Mutating an antibody against a bacterial ferredoxin

We began with an antibody Fv, the paired heavy and light variable domains, modelled against a bacterial ferredoxin. All structures and outcomes here are computational predictions, and none was tested by experiment.

Target sequence: MAYVITRRCVGVCDTRCVDACPVECISGPAPPEALRGGKVSGAQLFVDPDGCIDCNACLPVCPAGAIFPEHELPLAYAEDAARNASFFRPDAA

Starting design: VH: QVQLLQSGAELVRPGSSVKISCKASGYTFTKSLMHWVKQRPGQGLEWIGQILPLYDSAHYNGNFRDKATLTADKSSSTAYMHLSSLTSEDSAVYFCAREADDDLSLDYWGQGTLVTVSA VL: DIQMTQSPASLSVSVGETVTITCRASENIDNFLIWYQQKQGKSPQLLVYAASKLADGVPSRFSGSGSGTQYSLKINSLQSEDFGSYYCQHNGEGPSTFGAGTKLEIK

Predicted complex (target, then binder):
Amino acid sequence: MAYVITRRCVGVCDTRCVDACPVECISGPAPPEALRGGKVSGAQLFVDPDGCIDCNACLPVCPAGAIFPEHELPLAYAEDAARNASFFRPDAA
Amino acid sequence: QVQLLQSGAELVRPGSSVKISCKASGYTFTKSLMHWVKQRPGQGLEWIGQILPLYDSAHYNGNFRDKATLTADKSSSTAYMHLSSLTSEDSAVYFCAREADDDLSLDYWGQGTLVTVSA
Amino acid sequence: DIQMTQSPASLSVSVGETVTITCRASENIDNFLIWYQQKQGKSPQLLVYAASKLADGVPSRFSGSGSGTQYSLKINSLQSEDFGSYYCQHNGEGPSTFGAGTKLEIK
Repeated sequence: MAYVITRRCVGVCDTRCVDACPVECISGPAPPEALRGGKVSGAQLFVDPDGCIDCNACLPVCPAGAIFPEHELPLAYAEDAARNASFFRPDAA
Repeated sequence: QVQLLQSGAELVRPGSSVKISCKASGYTFTKSLMHWVKQRPGQGLEWIGQILPLYDSAHYNGNFRDKATLTADKSSSTAYMHLSSLTSEDSAVYFCAREADDDLSLDYWGQGTLVTVSA
Repeated sequence: DIQMTQSPASLSVSVGETVTITCRASENIDNFLIWYQQKQGKSPQLLVYAASKLADGVPSRFSGSGSGTQYSLKINSLQSEDFGSYYCQHNGEGPSTFGAGTKLEIK
């Protein structure tokens, strides 16, 4: 089971979750310093589900409340798990 | 039965500060987002920000970044909003509202706290 | 940030008429659209979430619709208790925003 970054991250991109991840499985479409503070419109960070070790280190540091373990993912964000996976594997289903 | 009970009306002077409380009951306070909303007399709703009480992590509307500070006390299930450097523009009713876990709506609202800033 | 443009600002109608209130988002919000009713002197109350789903206890004369950037709240066969203000809200992608509101006055 992996953690998921939801679209709540868009426009915030605090990036503390990147530094918190011990296995470095969190990234986005640009380096963290370019994304930080919502500097890139429409951008968010994502968790690589294949790398995630379920440690919960990223969730507490997110000021937007954008990060969830997959089994606690709000129903409104049901598709966001696939969005995280697709960032790392474009043809993932 | 979810309830959000806010502190009473405040009459304050310009340049001072005020702290509004929102005591929650009937749900797991720490794991649901709490939102704060401003409504000036005869005006619409304006989103101030949100807080996740479990980690005291807050995010703000840019217009309120230097005005409002959101905190939470997990032991008393109470959310707080501190407003600083008050002016007449801050005279309003302030609401707390819980975000529903699955549909992201604000499904329960406090009764509102009237703040009047008067010279 | 996403801007919500709500229209009309006010509306005066008779009981039994059908009313439509609209909200336009500046960007696609993927049905993260919520409607509230606020009666004078009261807290807002949830009417519709996920653009089209009625909250518990909301009469079936209310309906929400739309997608992308265009959303509507419809009130069929208006009742006298429906007067008040109506607000749309975007929540769930970035900072939340409200529409400016629609004041519904009953003749």

Numbering runs sequentially along each chain, without an antibody numbering scheme. Antibody residues are marked heavy or light, and the rest belong to the target.

The starting antibody sat across the target's helical arginines R7 and R8 and the surrounding surface. Heavy E99 formed a salt bridge with R8, and light D30 with R7. In CDR-H2, heavy Q50 hydrogen-bonded to the backbone of A64, heavy Y55 rested on L59 and P60, and heavy H59 on V12. Heavy D102 and L104, with light F32, met the target loop from L75 to Y77. Light G92, E93 and G94 ran past Y77, R7 and V10.

Each trial was made on the best design up to that point, which we call the parent sequence.

1. Compared with the parent sequence, the variant with light D30->R and light G94->R ranked far lower for predicted binding. Light D30, in CDR-L1, had formed a salt bridge with target R7, and light G94, in CDR-L3, a backbone hydrogen bond with the same residue. The variant could not be placed reliably, so its contacts were unknown. Adding positive charge beside an arginine was plausibly unfavorable, but we could not divide the blame between the mutations. Neither was kept.

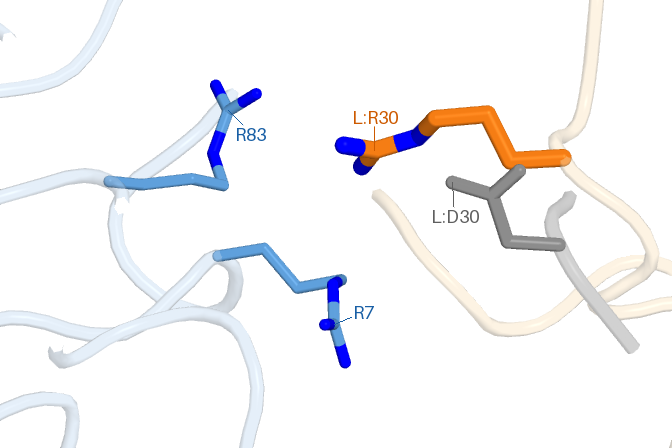
Light D30->R beside target R7 and R83, with the old side chain in gray, the new one in orange and target residues in blue. Dashes in these pictures mark polar contacts in a single prediction; some don't hold up in repeat predictions, and the text doesn't count them.

2. Heavy A58->V with heavy D102->L greatly impaired predicted binding. Heavy A58, in CDR-H2, had only grazed target P63. Heavy D102, in CDR-H3, had lain against L75, hydrogen-bonded to its backbone, and paired backbone to backbone with A76. No dependable pose emerged. Leucine cannot hydrogen-bond through its side chain, which may have mattered, though the valine could also have contributed. The parent sequence stood.

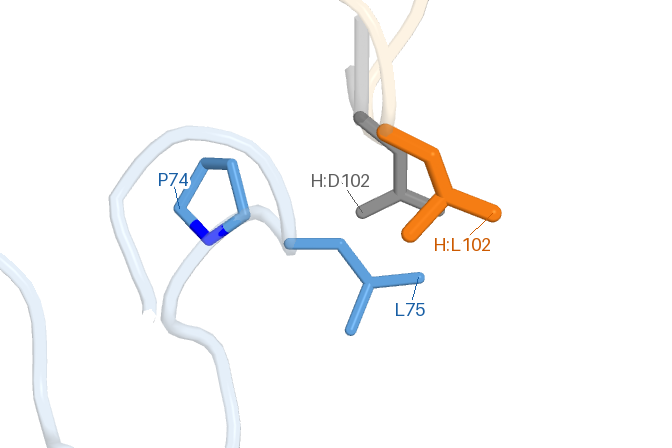
Heavy D102->L with target P74 and L75.

3. Carrying heavy L33->K, the antibody was predicted to bind better than the parent sequence. The leucine, in CDR-H1, had hardly reached target R8. The lysine lay against R8 and G65 and hydrogen-bonded to the G65 backbone, while heavy Q50 gained a hydrogen bond to R8. This put like charges close together, but the new bonds apparently outweighed that cost. Lysine offers a long arm with a donor at its tip, well suited to an exposed backbone carbonyl. This variant became the parent sequence.

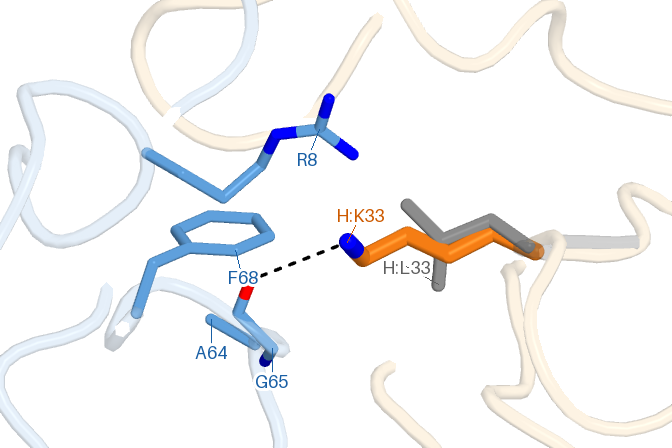
Heavy L33->K with target R8, A64, G65 and F68.

4. Against the new parent sequence, light G92->L ranked far lower for predicted binding. This CDR-L3 glycine had used its backbone to hydrogen-bond with target R8 and Y77. With leucine there, the antibody had no reliable placement. A backbone lying so close to the target probably left little room for a branched side chain, and we retained the glycine.

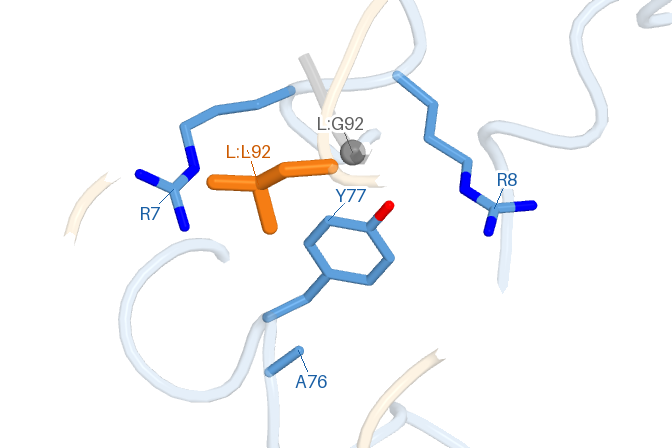
Light G92->L with target R7, R8, A76 and Y77.

5. Heavy D102->S together with light D30->E sharply weakened predicted binding. The heavy aspartate had held target L75 and A76, and the light one had paired with R7. The new pose was too uncertain to interpret. Glutamate preserved the charge, whereas serine lost both charge and reach, so suspicion fell more naturally on the serine, although this pair could not prove it. Both were dropped.

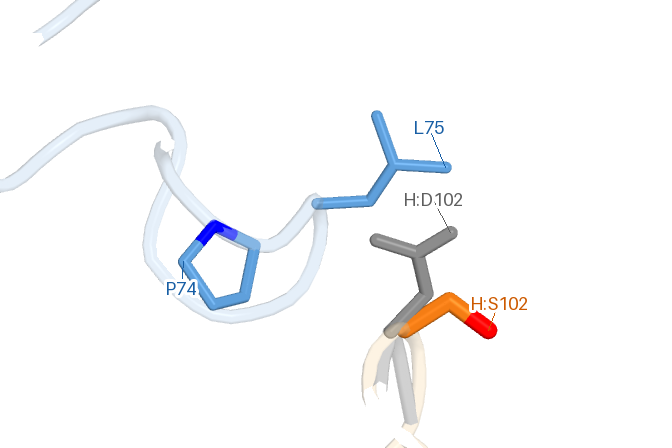
Heavy D102->S, laid onto the parent's pose, with target P74 and L75.

6. With heavy D102->G and light E93->T, the antibody was expected to bind far worse than the parent sequence. Glycine removed the side chain beside target L75, and threonine shortened a CDR-L3 residue that had rested on R7 and V10. Again there was no trustworthy pose. Lost contact at either site, or a looser CDR-H3, might have been responsible. The parent sequence was unchanged.

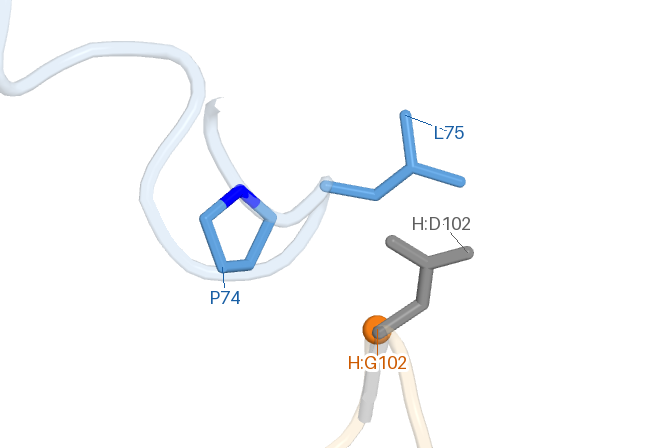
Heavy D102->G, superimposed on the parent's pose, with target P74 and L75.

7. Set beside the parent sequence, the variant with heavy D102->M and light P95->I ranked lower for predicted binding. The methionine merely brushed target P74, and the aspartate's bonds to L75 and A76 were gone. The isoleucine, in CDR-L3, settled against G11, where proline had only skimmed V10, G11 and V12.

The neighbors shifted too. Heavy K33 took over from heavy Q50 in bonding to the A64 backbone and lost its packing on R8. Light E93 and G94 gained backbone hydrogen bonds to R8, while light E93 came away from R7. The gains seemed not to repay the losses, notably those at L75 and A76, and neither mutation went forward.

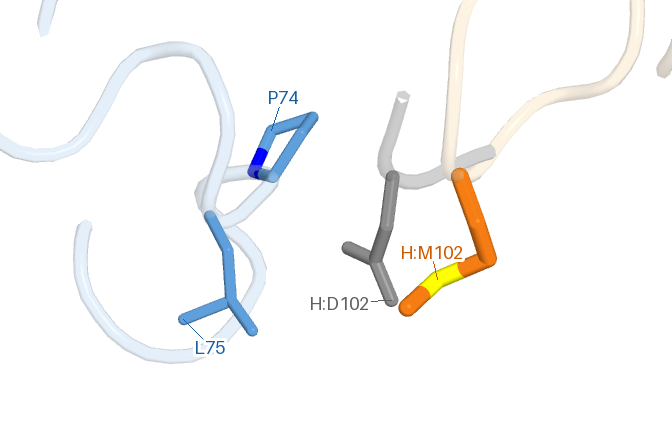
Heavy D102->M with target P74 and L75.

8. Light G94->R, this time alone, severely impaired predicted binding. In the parent sequence, the glycine made backbone hydrogen bonds with target R7 and V10. The arginine variant found no convincing pose. This mutation was therefore damaging even with light D30 intact, probably by forcing a large, positive side chain into a close approach between backbones. Glycine stayed.

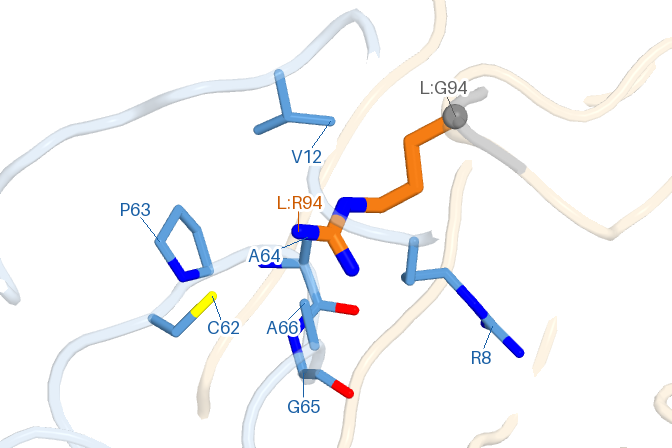
Light G94->R, laid onto the parent's pose, with target R8, V12 and the stretch from C62 to A66.

9. Carrying light D30->E and light P95->Y, the antibody was predicted to bind far better than the parent sequence. The aspartate had reached only target R7, while the longer glutamate formed salt bridges with both R7 and R83. The tyrosine lay against G11, which proline had scarcely contacted, and light G94 moved a backbone hydrogen bond from R7 to R8.

Both changes made chemical sense: an extra methylene extends an acid's reach, and a target glycine leaves a flat surface for a ring. Neither was tested alone, so the credit belonged to the pair. Both entered the new parent sequence.

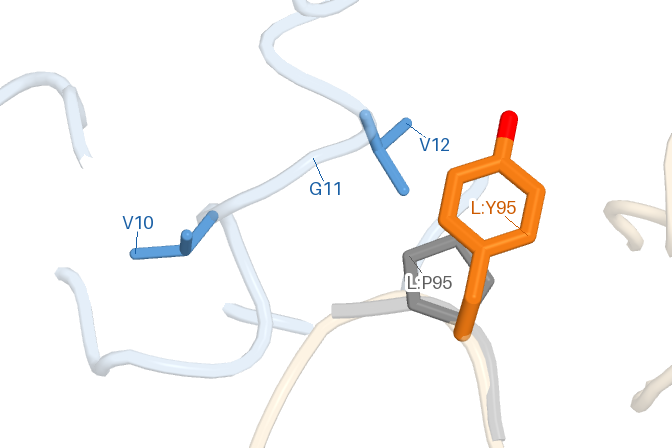
Light P95->Y with target V10, G11 and V12.

10. Relative to that parent sequence, light E30->D with light N91->D ranked far lower for predicted binding. The first shortened the acid that bridged target R7 and R83. The second put a charge on a CDR-L3 residue in only marginal contact with R8 and Y77. No reliable pose was found. Earlier designs had docked with aspartate at light 30, so the new acid at light 91 may have contributed, but the effects were not separated. We kept neither.

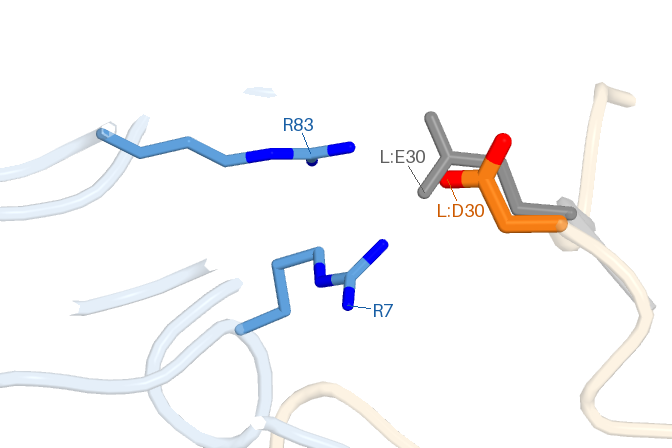
Light E30->D, overlaid on the parent's pose, with target R7 and R83.

11. Heavy Y55->W with light E93->S greatly reduced predicted binding. The tyrosine had covered L59 and P60 on a target helix, and the glutamate had leaned on V10. The variant's placement was uncertain. Tryptophan may have been too bulky, or serine too short, and the contacts could not tell us which. The parent sequence remained.

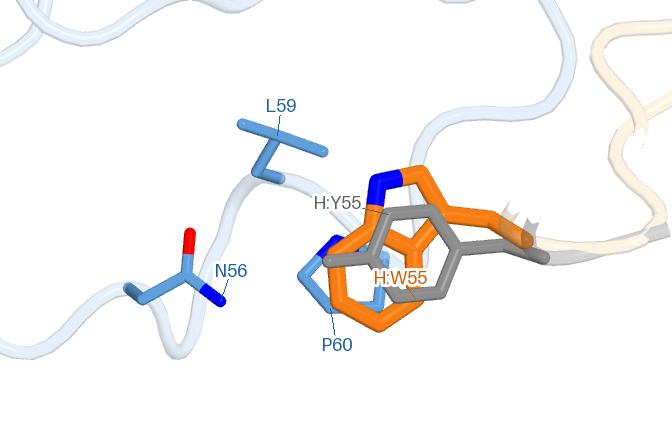
Heavy Y55->W, laid onto the parent's pose, with target N56, L59 and P60.

12. With light F32->W and light G94->Q, the antibody was expected to bind far worse than the parent sequence. The phenylalanine, in CDR-L1, had nestled against target R7, A76 and Y77, and the glycine had bonded to the backbones of R8 and V10. Both mutations added bulk, and no dependable pose resulted. Glutamine is neutral, so any harm it shared with arginine at light 94 would point to size or backbone shape, though the tryptophan clouded that inference. Both were discarded.

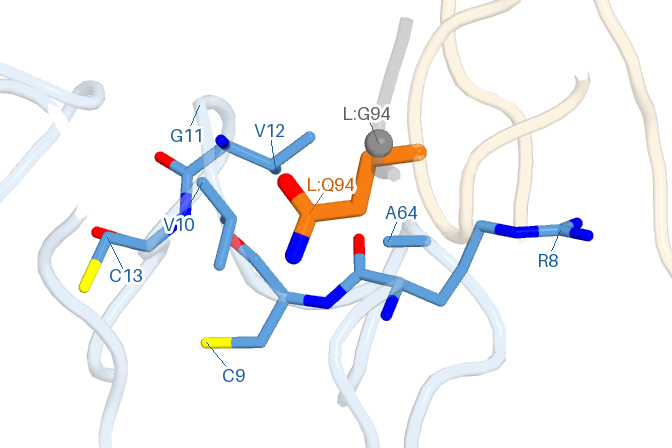
Light G94->Q, superimposed on the parent's pose, with target R8 through C13 and A64.

13. Tried again on the current parent sequence, light G92->L ranked far lower for predicted binding. This time there was a pose to examine. The leucine rested on target R7, but the glycine's backbone hydrogen bond to Y77 had gone, and light E30 now lay near the like-charged target E79. The added side chain appeared to disturb the fit more than its packing helped, so glycine was retained.

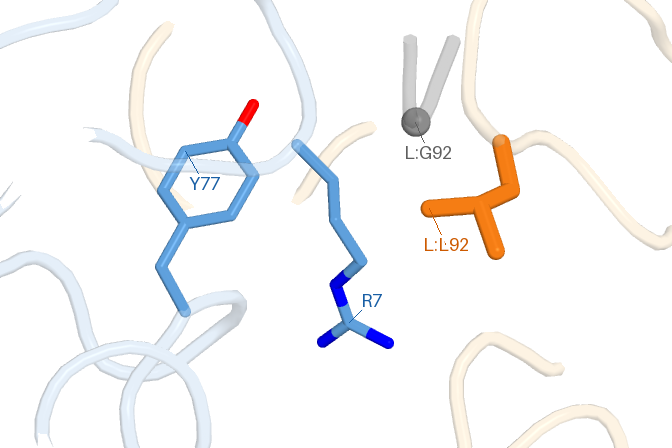
Light G92->L with target R7 and Y77.

14. Light S96->A left predicted binding about where it was. Neither serine nor alanine at this CDR-L3 position made lasting contact with the target, which suggested that the hydroxyl added little to the interface. With no clear gain, the parent sequence kept its serine.

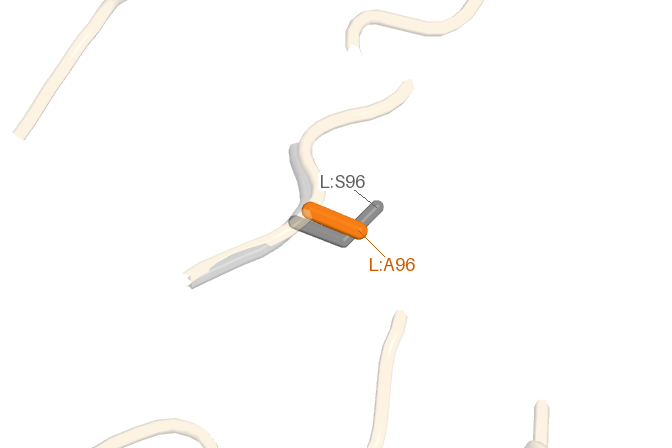
Light S96->A, with no target residue near enough to be drawn.

15. Carrying heavy K33->G, the antibody was predicted to bind far worse than the parent sequence. The lysine had touched target G65 and hydrogen-bonded to its backbone. Glycine made no stable contact, and heavy Q50 also lost its bond to the A64 backbone. Removing the positive charge near R8 evidently did not compensate. Taken with the earlier leucine, this suggested that the position benefited from both reach and a hydrogen-bond donor. Lysine stayed.

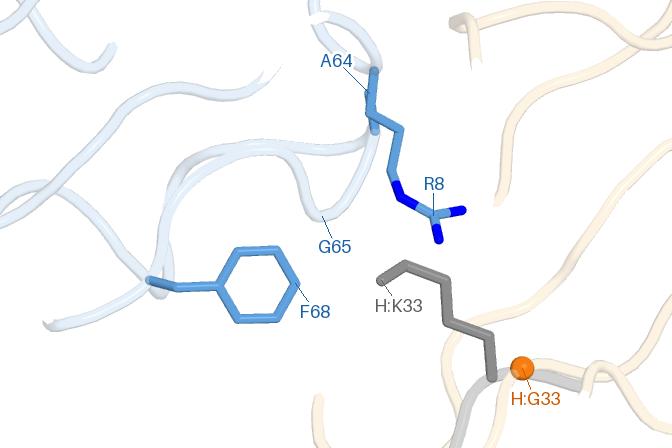
Heavy K33->G with target R8, A64, G65 and F68.

16. Compared with the parent sequence, heavy L104->I with light E93->Q ranked far lower for predicted binding. The leucine, in CDR-H3, had fitted against target A76 and Y77, and the glutamate against V10. These mutations looked conservative, yet the variant could not be placed with confidence. Isoleucine branches nearer the backbone, and glutamine gives up a negative charge near the target's arginines. Either might have mattered, and neither was kept.

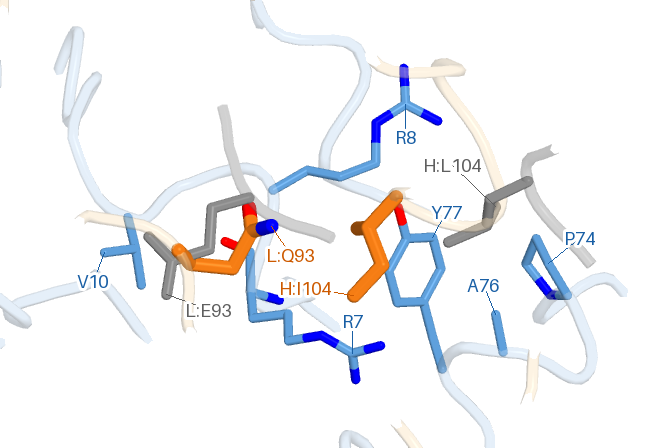
Light E93->Q and heavy L104->I with target R7, R8, V10, P74, A76 and Y77.

17. Heavy H59->Y strongly impaired predicted binding. The histidine, in CDR-H2, had rested on target V12. The tyrosine kept that contact and also reached P63, so the contacts did not explain the loss. Touching more of the target was no guarantee of a better prediction, and the histidine remained.

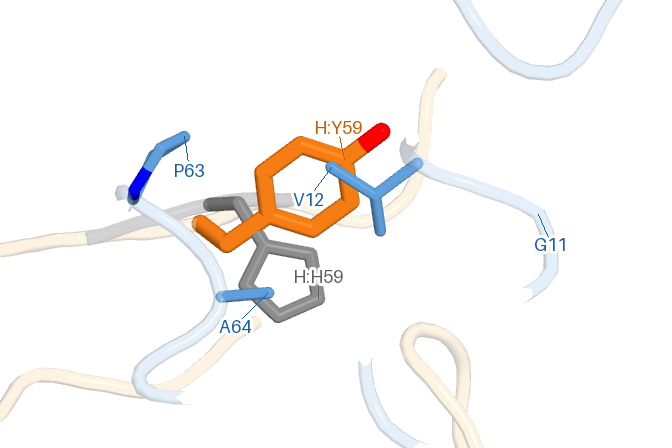
Heavy H59->Y with target G11, V12, P63 and A64.

18. With heavy L104->R, the antibody was expected to bind far worse than the parent sequence. Leucine had supplied a nonpolar surface for target A76 and Y77, and the arginine variant had no reliable pose. A long, charged side chain probably suited that patch poorly, especially with target R7 and R8 nearby. We kept the leucine.

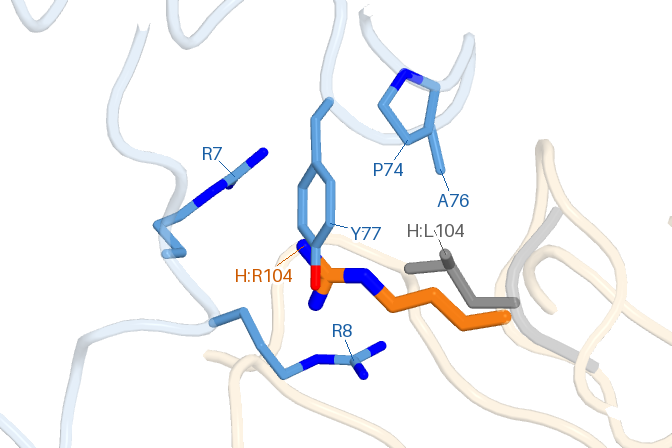
Heavy L104->R, laid onto the parent's pose, with target R7, R8, P74, A76 and Y77.

The best design overall came from trial 9 and carried heavy L33->K, light D30->E and light P95->Y. It ranked far above the start for predicted binding, and its interface was modelled with confidence.

Final design: VH: QVQLLQSGAELVRPGSSVKISCKASGYTFTKSKMHWVKQRPGQGLEWIGQILPLYDSAHYNGNFRDKATLTADKSSSTAYMHLSSLTSEDSAVYFCAREADDDLSLDYWGQGTLVTVSA VL: DIQMTQSPASLSVSVGETVTITCRASENIENFLIWYQQKQGKSPQLLVYAASKLADGVPSRFSGSGSGTQYSLKINSLQSEDFGSYYCQHNGEGYSTFGAGTKLEIK

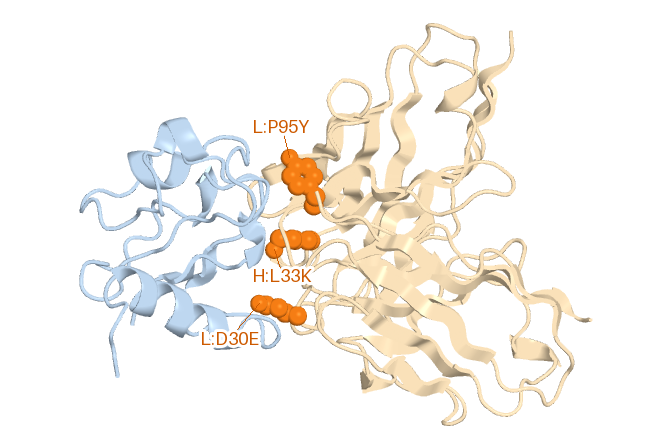
The whole final complex, with the target in pale blue, the antibody in pale orange and the side chains that differ from the start as orange spheres.

So what did this target want? The predictions favored acids facing its arginines, with heavy E99 at R8 and light E30 spanning R7 and R83. They also favored polar partners for its exposed backbone: heavy K33 at G65, heavy Q50 at A64, and heavy D102 at L75 and A76. Every variant that replaced heavy D102 fared worse, though each also carried another mutation.

Around those bonds, the favored design set light Y95 against G11, heavy Y55 on L59 and P60, heavy S57 on P63, heavy H59 on V12 and light E93 on V10. Heavy L104 and light F32 gave A76 and Y77 nonpolar partners. Glycine was preferred at light 92 and 94, where the antibody's own backbone made the bonds. The predictions argued against bulk at those glycines, arginine at heavy 104, tyrosine at heavy 59, and stripping the side chain from heavy 33.